# Tuning a minibinder against MLP-like protein 43

The target is MLP-like protein 43 from Fabaceae, possibly a single domain of it: MARLQKVETNVHTKVSGEKFYDVFCNRTHLIANIFPEKIHSVEIHKGEWGTEGSIISWNYLHEGKTCECTEVVEGIERENNKVNFKVIEGDLLEHYKSFKFTLHVTPKEKGSIVHWVVQYEKQNDDIPDPYGMLQLVVEESQKIDAYLTKD

The starting design is an 84-residue minibinder: MVLKTLERDGITAVIEQRSDDYAAVRFVDDDEEELEIFLITGGPLVDTLRDAVEHLEENPDPEDPLRPAALEMLKEAYGAEAAR

The site combines a target strand running through V7, E8, T9 and N10 with a helix bearing Y131, L134, Q135 and V138. The binder pairs its fourth strand with the target strand and sets its first helix near target N10 and H12. All structures and effects described here are computed, not measured.

## Step 1: L39A

Predicted binding, given L39A, drops sharply. This fourth-strand leucine hydrogen-bonds through its backbone to target E8 and T9, while its side chain rests against Y131, L134 and Q135. Alanine yields no reliable pose, probably because a methyl group cannot cover that surface.

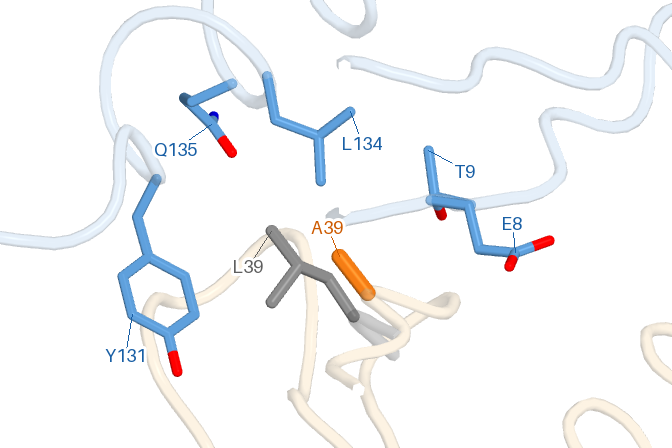
L39A near target E8, T9, Y131, L134 and Q135, with the old side chain gray, the new one orange and target residues blue. Only one of the repeated predictions is pictured each time, with dashes for its possible hydrogen bonds; only those that persist from model to model count as bonds in the text.

## Step 2: I37W

The binder with I37W is a far weaker predicted hit than the working design. On the same strand, isoleucine touches target V7 and Y131 and pairs backbones with E8. Tryptophan may be too bulky here, and the complex becomes uncertain.

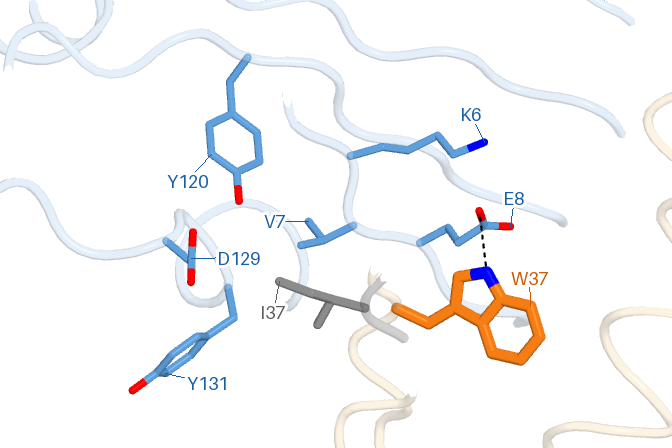
I37W beside target V7, E8 and Y131.

## Step 3: L39Y

The computed consequence of L39Y is greatly weakened binding. No dependable arrangement emerges with tyrosine replacing leucine against the target helix. Since alanine also loses, shape may matter as much as size.

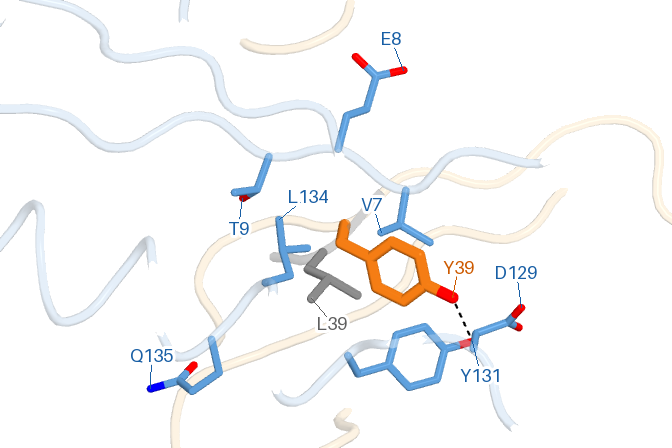
L39Y among target E8, Y131, L134 and Q135.

## Step 4: I40V

With I40V, modelled binding rises. Neither side chain at this loop position touches the target consistently, so the effect seems indirect. Elsewhere, binder E34 gains a salt bridge to target R3, and binder N59 a hydrogen bond to H115. The working design now includes I40V.

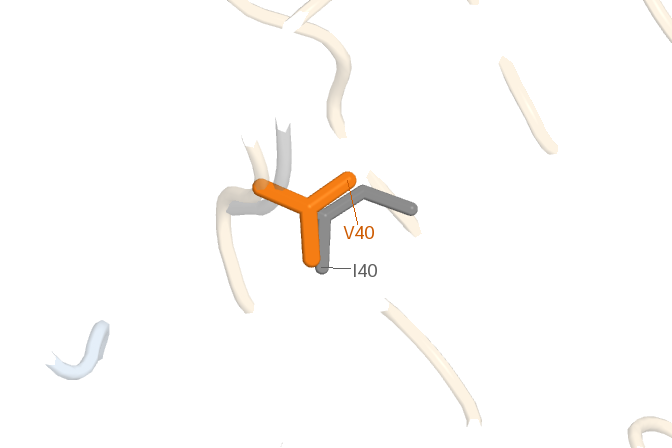
I40V, with no target residue close enough to draw.

## Step 5: R18W

R18W gives a much weaker predicted hit. Arginine, on the second strand, lies against target Y131. Tryptophan could in principle stack on that ring, but no convincing pose forms, perhaps because it is broad and rigid.

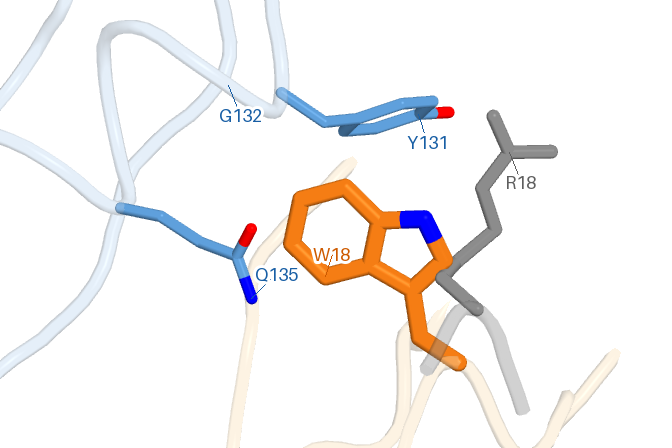
R18W near target Y131, G132 and Q135.

## Step 6: L39K

The expected result of L39K is severely weakened binding. Lysine keeps the backbone bonds to target E8 and T9 and still touches L134, but loses Y131 and Q135. Binder H55 reaches target N10, while the E34 bridge to target R3 disappears. A charged, unbranched chain seems a poor substitute for leucine.

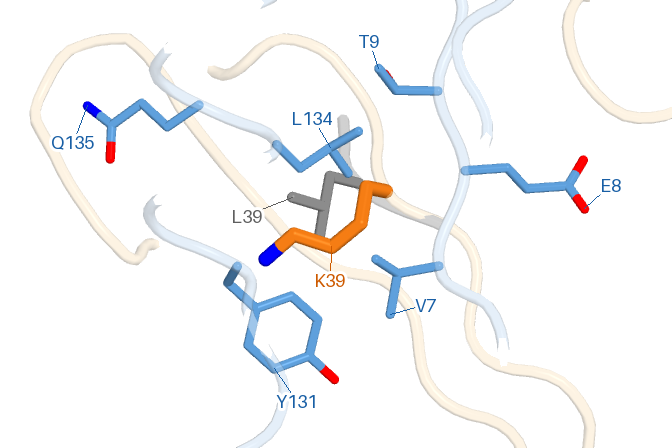
L39K with target E8, T9, Y131, L134 and Q135.

## Step 7: R18E

Under R18E, computed binding stays level. Glutamate leans on target Y131 as arginine does, suggesting that a slim, flexible chain matters more than charge. The working design keeps R18.

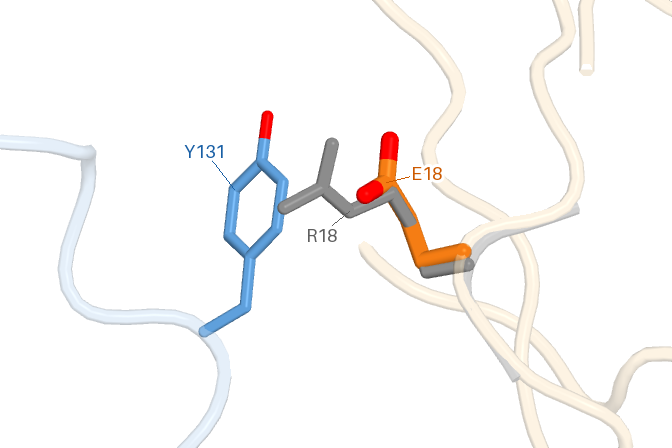
R18E against target Y131.

## Step 8: F38N

The F38N binder is predicted to be a far weaker hit. Phenylalanine, on the fourth strand, contacts target E8. Asparagine instead makes the backbone bonds to E8 and T9 previously seen for binder L39, and touches L134, so the strand appears to slip by one residue. Binder A24 loses target Y131, and new contacts, including a hydrogen bond from binder R18 to Y131, do not compensate.

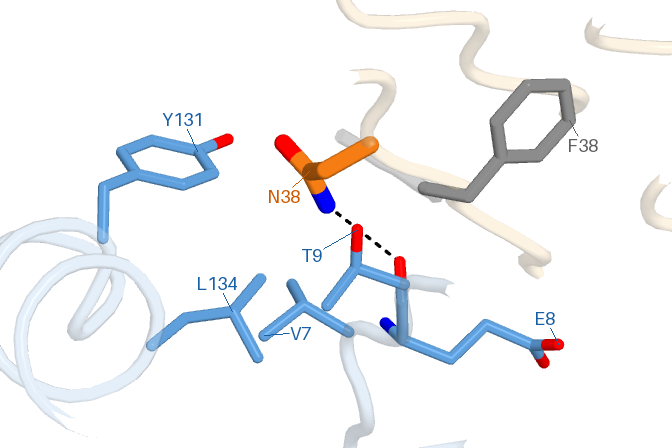
F38N near target E8, T9 and L134.

## Step 9: F38A

F38A weakens modelled binding. Alanine also takes up the backbone bonds to target E8 and T9, and touches Y131. Binder R18 gains bonds to target D129 and Y131, but binder Y22 loses Q135. Both replacements suggest that position 38 needs a large hydrophobic group.

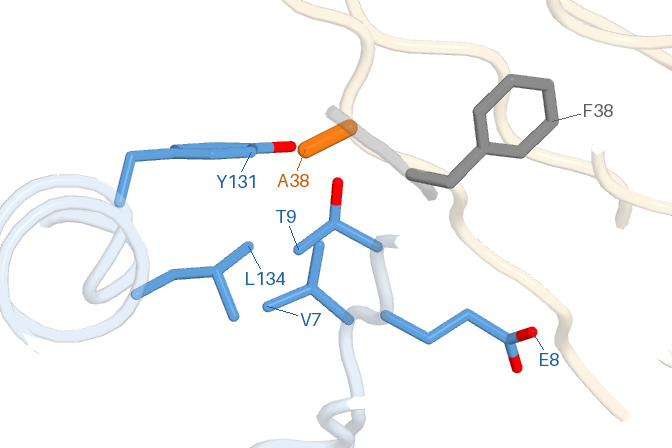
F38A near target E8, T9 and Y131.

## Step 10: E33I

Predicted binding holds steady with E33I. Early in the fourth strand, glutamate forms a salt bridge with target R3, whereas isoleucine only grazes R3 and Q5. Binder E32 picks up the bridge, which may explain the tolerance. The mutation is not kept.

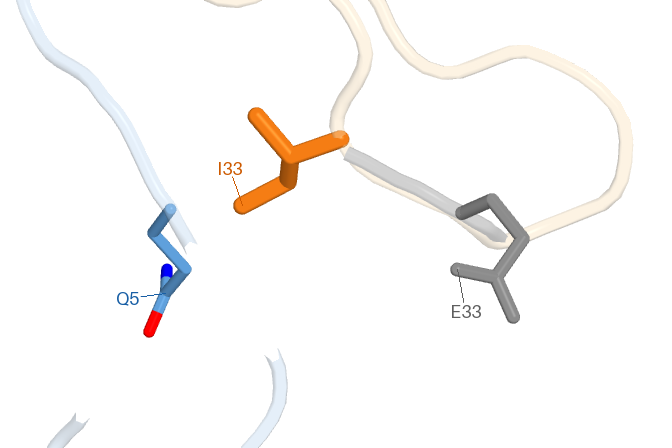
E33I near target Q5, with the old binder laid onto the new pose.

## Step 11: E36Y

E36Y makes a weaker computed hit than the working design. This fourth-strand glutamate sits near the like charge of target E8. Tyrosine removes that repulsion but hardly reaches E8, and binder E34 loses its bridge to target R3, possibly outweighing any relief.

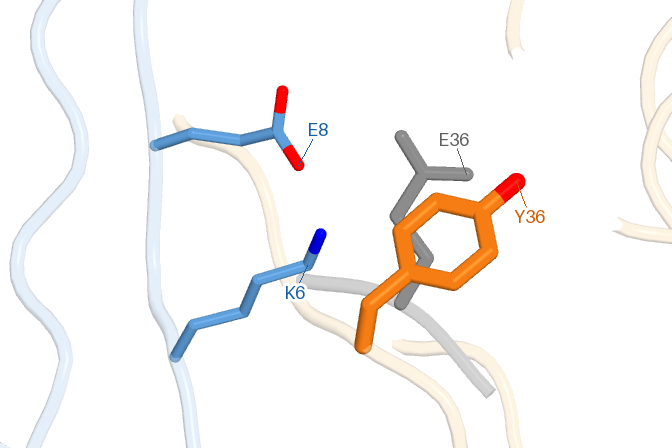
E36Y beside target K6 and E8.

## Step 12: E54A

The predicted effect of E54A is preserved binding. Glutamate, in the first helix, rests on target H12, while alanine makes no lasting contact. That interaction appears dispensable, but the working design retains E54.

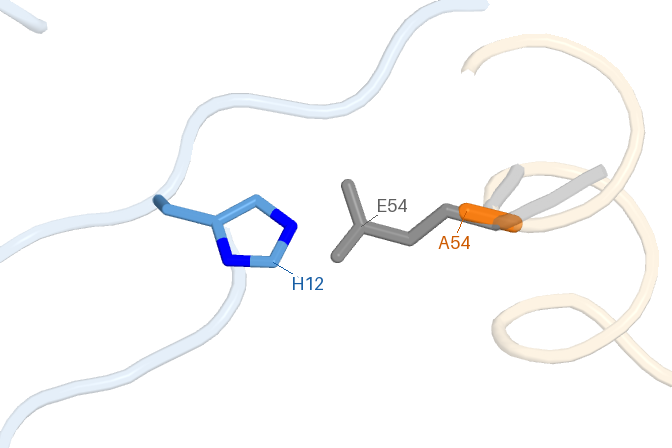
E54A near target H12.

## Step 13: L39F

Given L39F, modelled binding falls steeply. Leucine's fit against target Y131, L134 and Q135 gives way to an unresolved complex. Phenylalanine lacks tyrosine's hydroxyl yet also loses, so hydrophobicity alone seems insufficient.

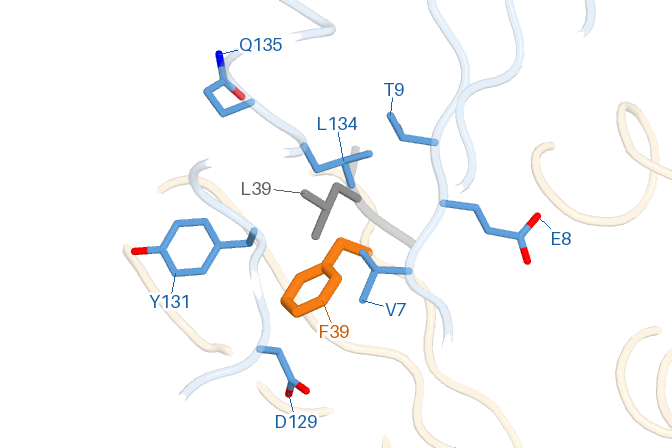
L39F among target Y131, L134 and Q135.

## Step 14: L39P

With L39P, the binder is expected to be a much weaker hit, and it cannot be placed with confidence. Proline has no backbone NH and bends strands, so it probably disrupts pairing with target E8 as well as giving up leucine's fit against the helix.

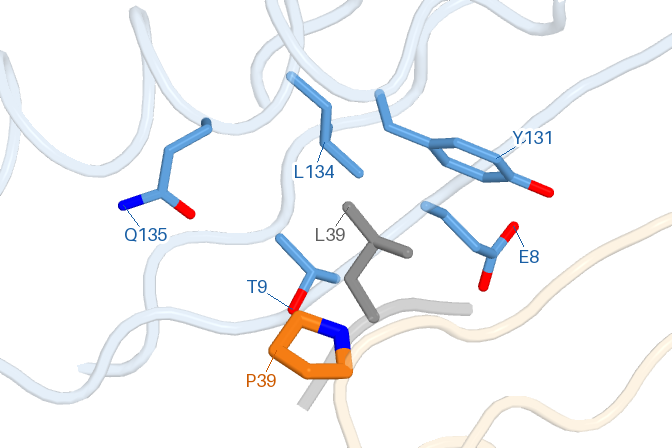
L39P near target E8, T9 and L134.

## Step 15: T48V

T48V brings strengthened binding in the prediction. Neither threonine nor valine at this first-helix position holds a target contact, though binder H55 now touches target N10. Replacing a hydroxyl with a methyl might settle the binder's own packing, but the contacts leave the cause open. T48V joins I40V in the working design.

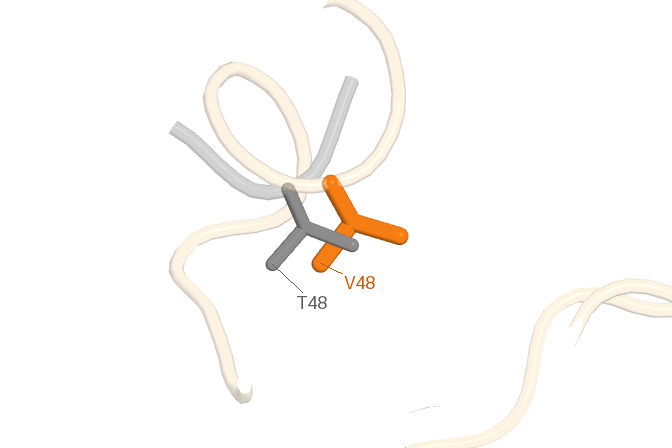
T48V, with no target residue near enough to show.

## Step 16: Y22F

Computed binding is essentially unchanged by Y22F. The third-strand ring keeps its contact with target Q135 and adds V138, so the hydroxyl seems unnecessary. The working design stays with Y22.

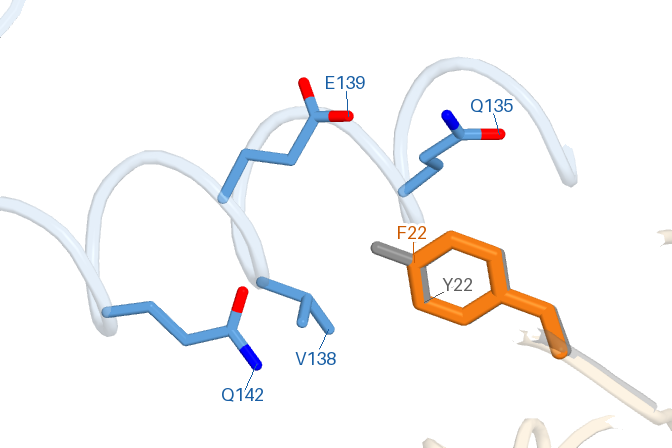
Y22F near target Q135 and V138.

## Step 17: E36K

The binder with E36K is a stronger predicted hit. In the working design's current pose, E36 pairs backbones with target E8, as binder I37 originally did. It touches target V7 and hydrogen-bonds to Y131, but lies near the like charge of D129.

Lysine keeps the E8 and V7 contacts and gives up Y131, gaining a salt bridge to D129 and a hydrogen bond to Y120. Binder E34 also bonds to target Q5. Turning repulsion into attraction likely explains the gain, something neutral tyrosine could not offer in the earlier pose. E36K is carried forward.

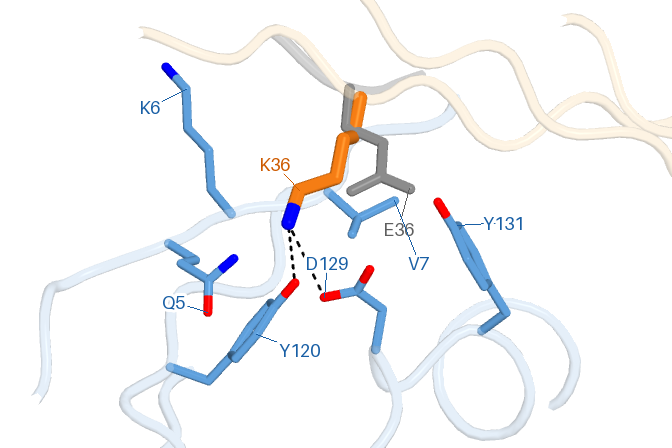
E36K with target V7, Y120, D129 and Y131.

## Step 18: E58I

The modelled outcome of E58I is preserved binding. In the first helix, isoleucine keeps glutamate's contact with target I113 but loses its hydrogen bonds to N10 and H12. Binder H55 now bonds to target N10, perhaps compensating. E58 stays.

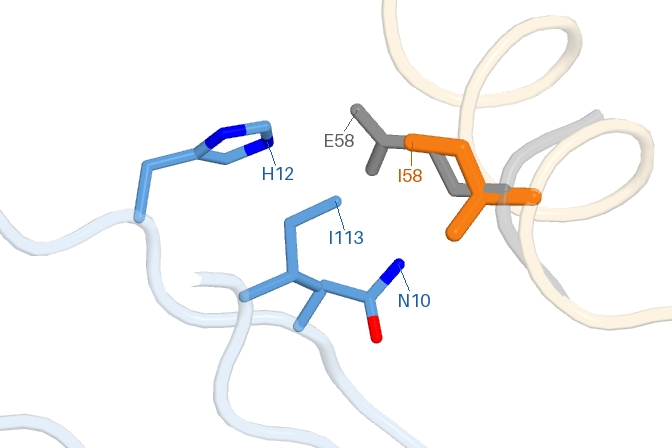
E58I near target N10, H12 and I113.

## What this target wants

The best design carries E36K/I40V/T48V and is predicted to bind far better than the start, with a confidently modelled interface: MVLKTLERDGITAVIEQRSDDYAAVRFVDDDEEELKIFLVTGGPLVDVLRDAVEHLEENPDPEDPLRPAALEMLKEAYGAEAAR

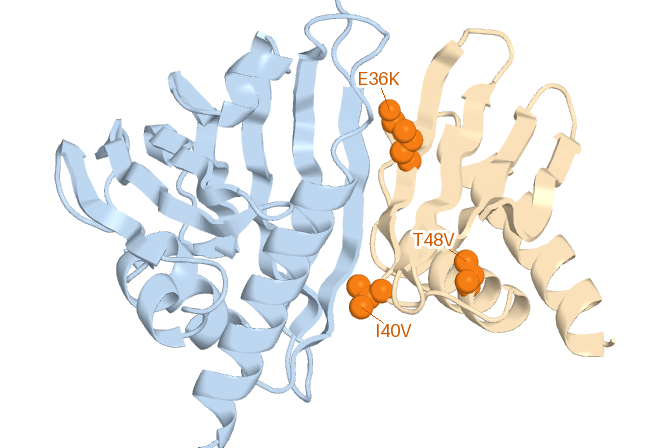
The final complex, with the target pale blue, the binder pale orange and the mutated side chains as orange spheres.

The predictions favor a binder strand paired with target E8 and T9, with a well-fitted hydrophobic side chain covering Y131, L134 and Q135. Binder I37 and L39 do this work at the start, but the final pose assigns it to K36 and F38, with F38 and V40 also touching target V138. The substitutions at positions 37 to 39 all predate that shift, so they may behave differently in the final design.

Around this core, the predictions favor a positive side chain at binder position 36 facing target D129, an acidic residue near target R3, a slim chain at 18 against Y131, and valines at 40 and 48. Binder H55 and R67 engage target E8, and N59 bonds to N10 and H115, though none was mutated. Binder positions 22, 33, 54 and 58 each tolerate the one change tried.

Avoid tryptophan at 18 or 37, tyrosine at 36 and small side chains at 38. Keep leucine at 39, where smaller, aromatic, charged and proline replacements all sharply lower predicted binding.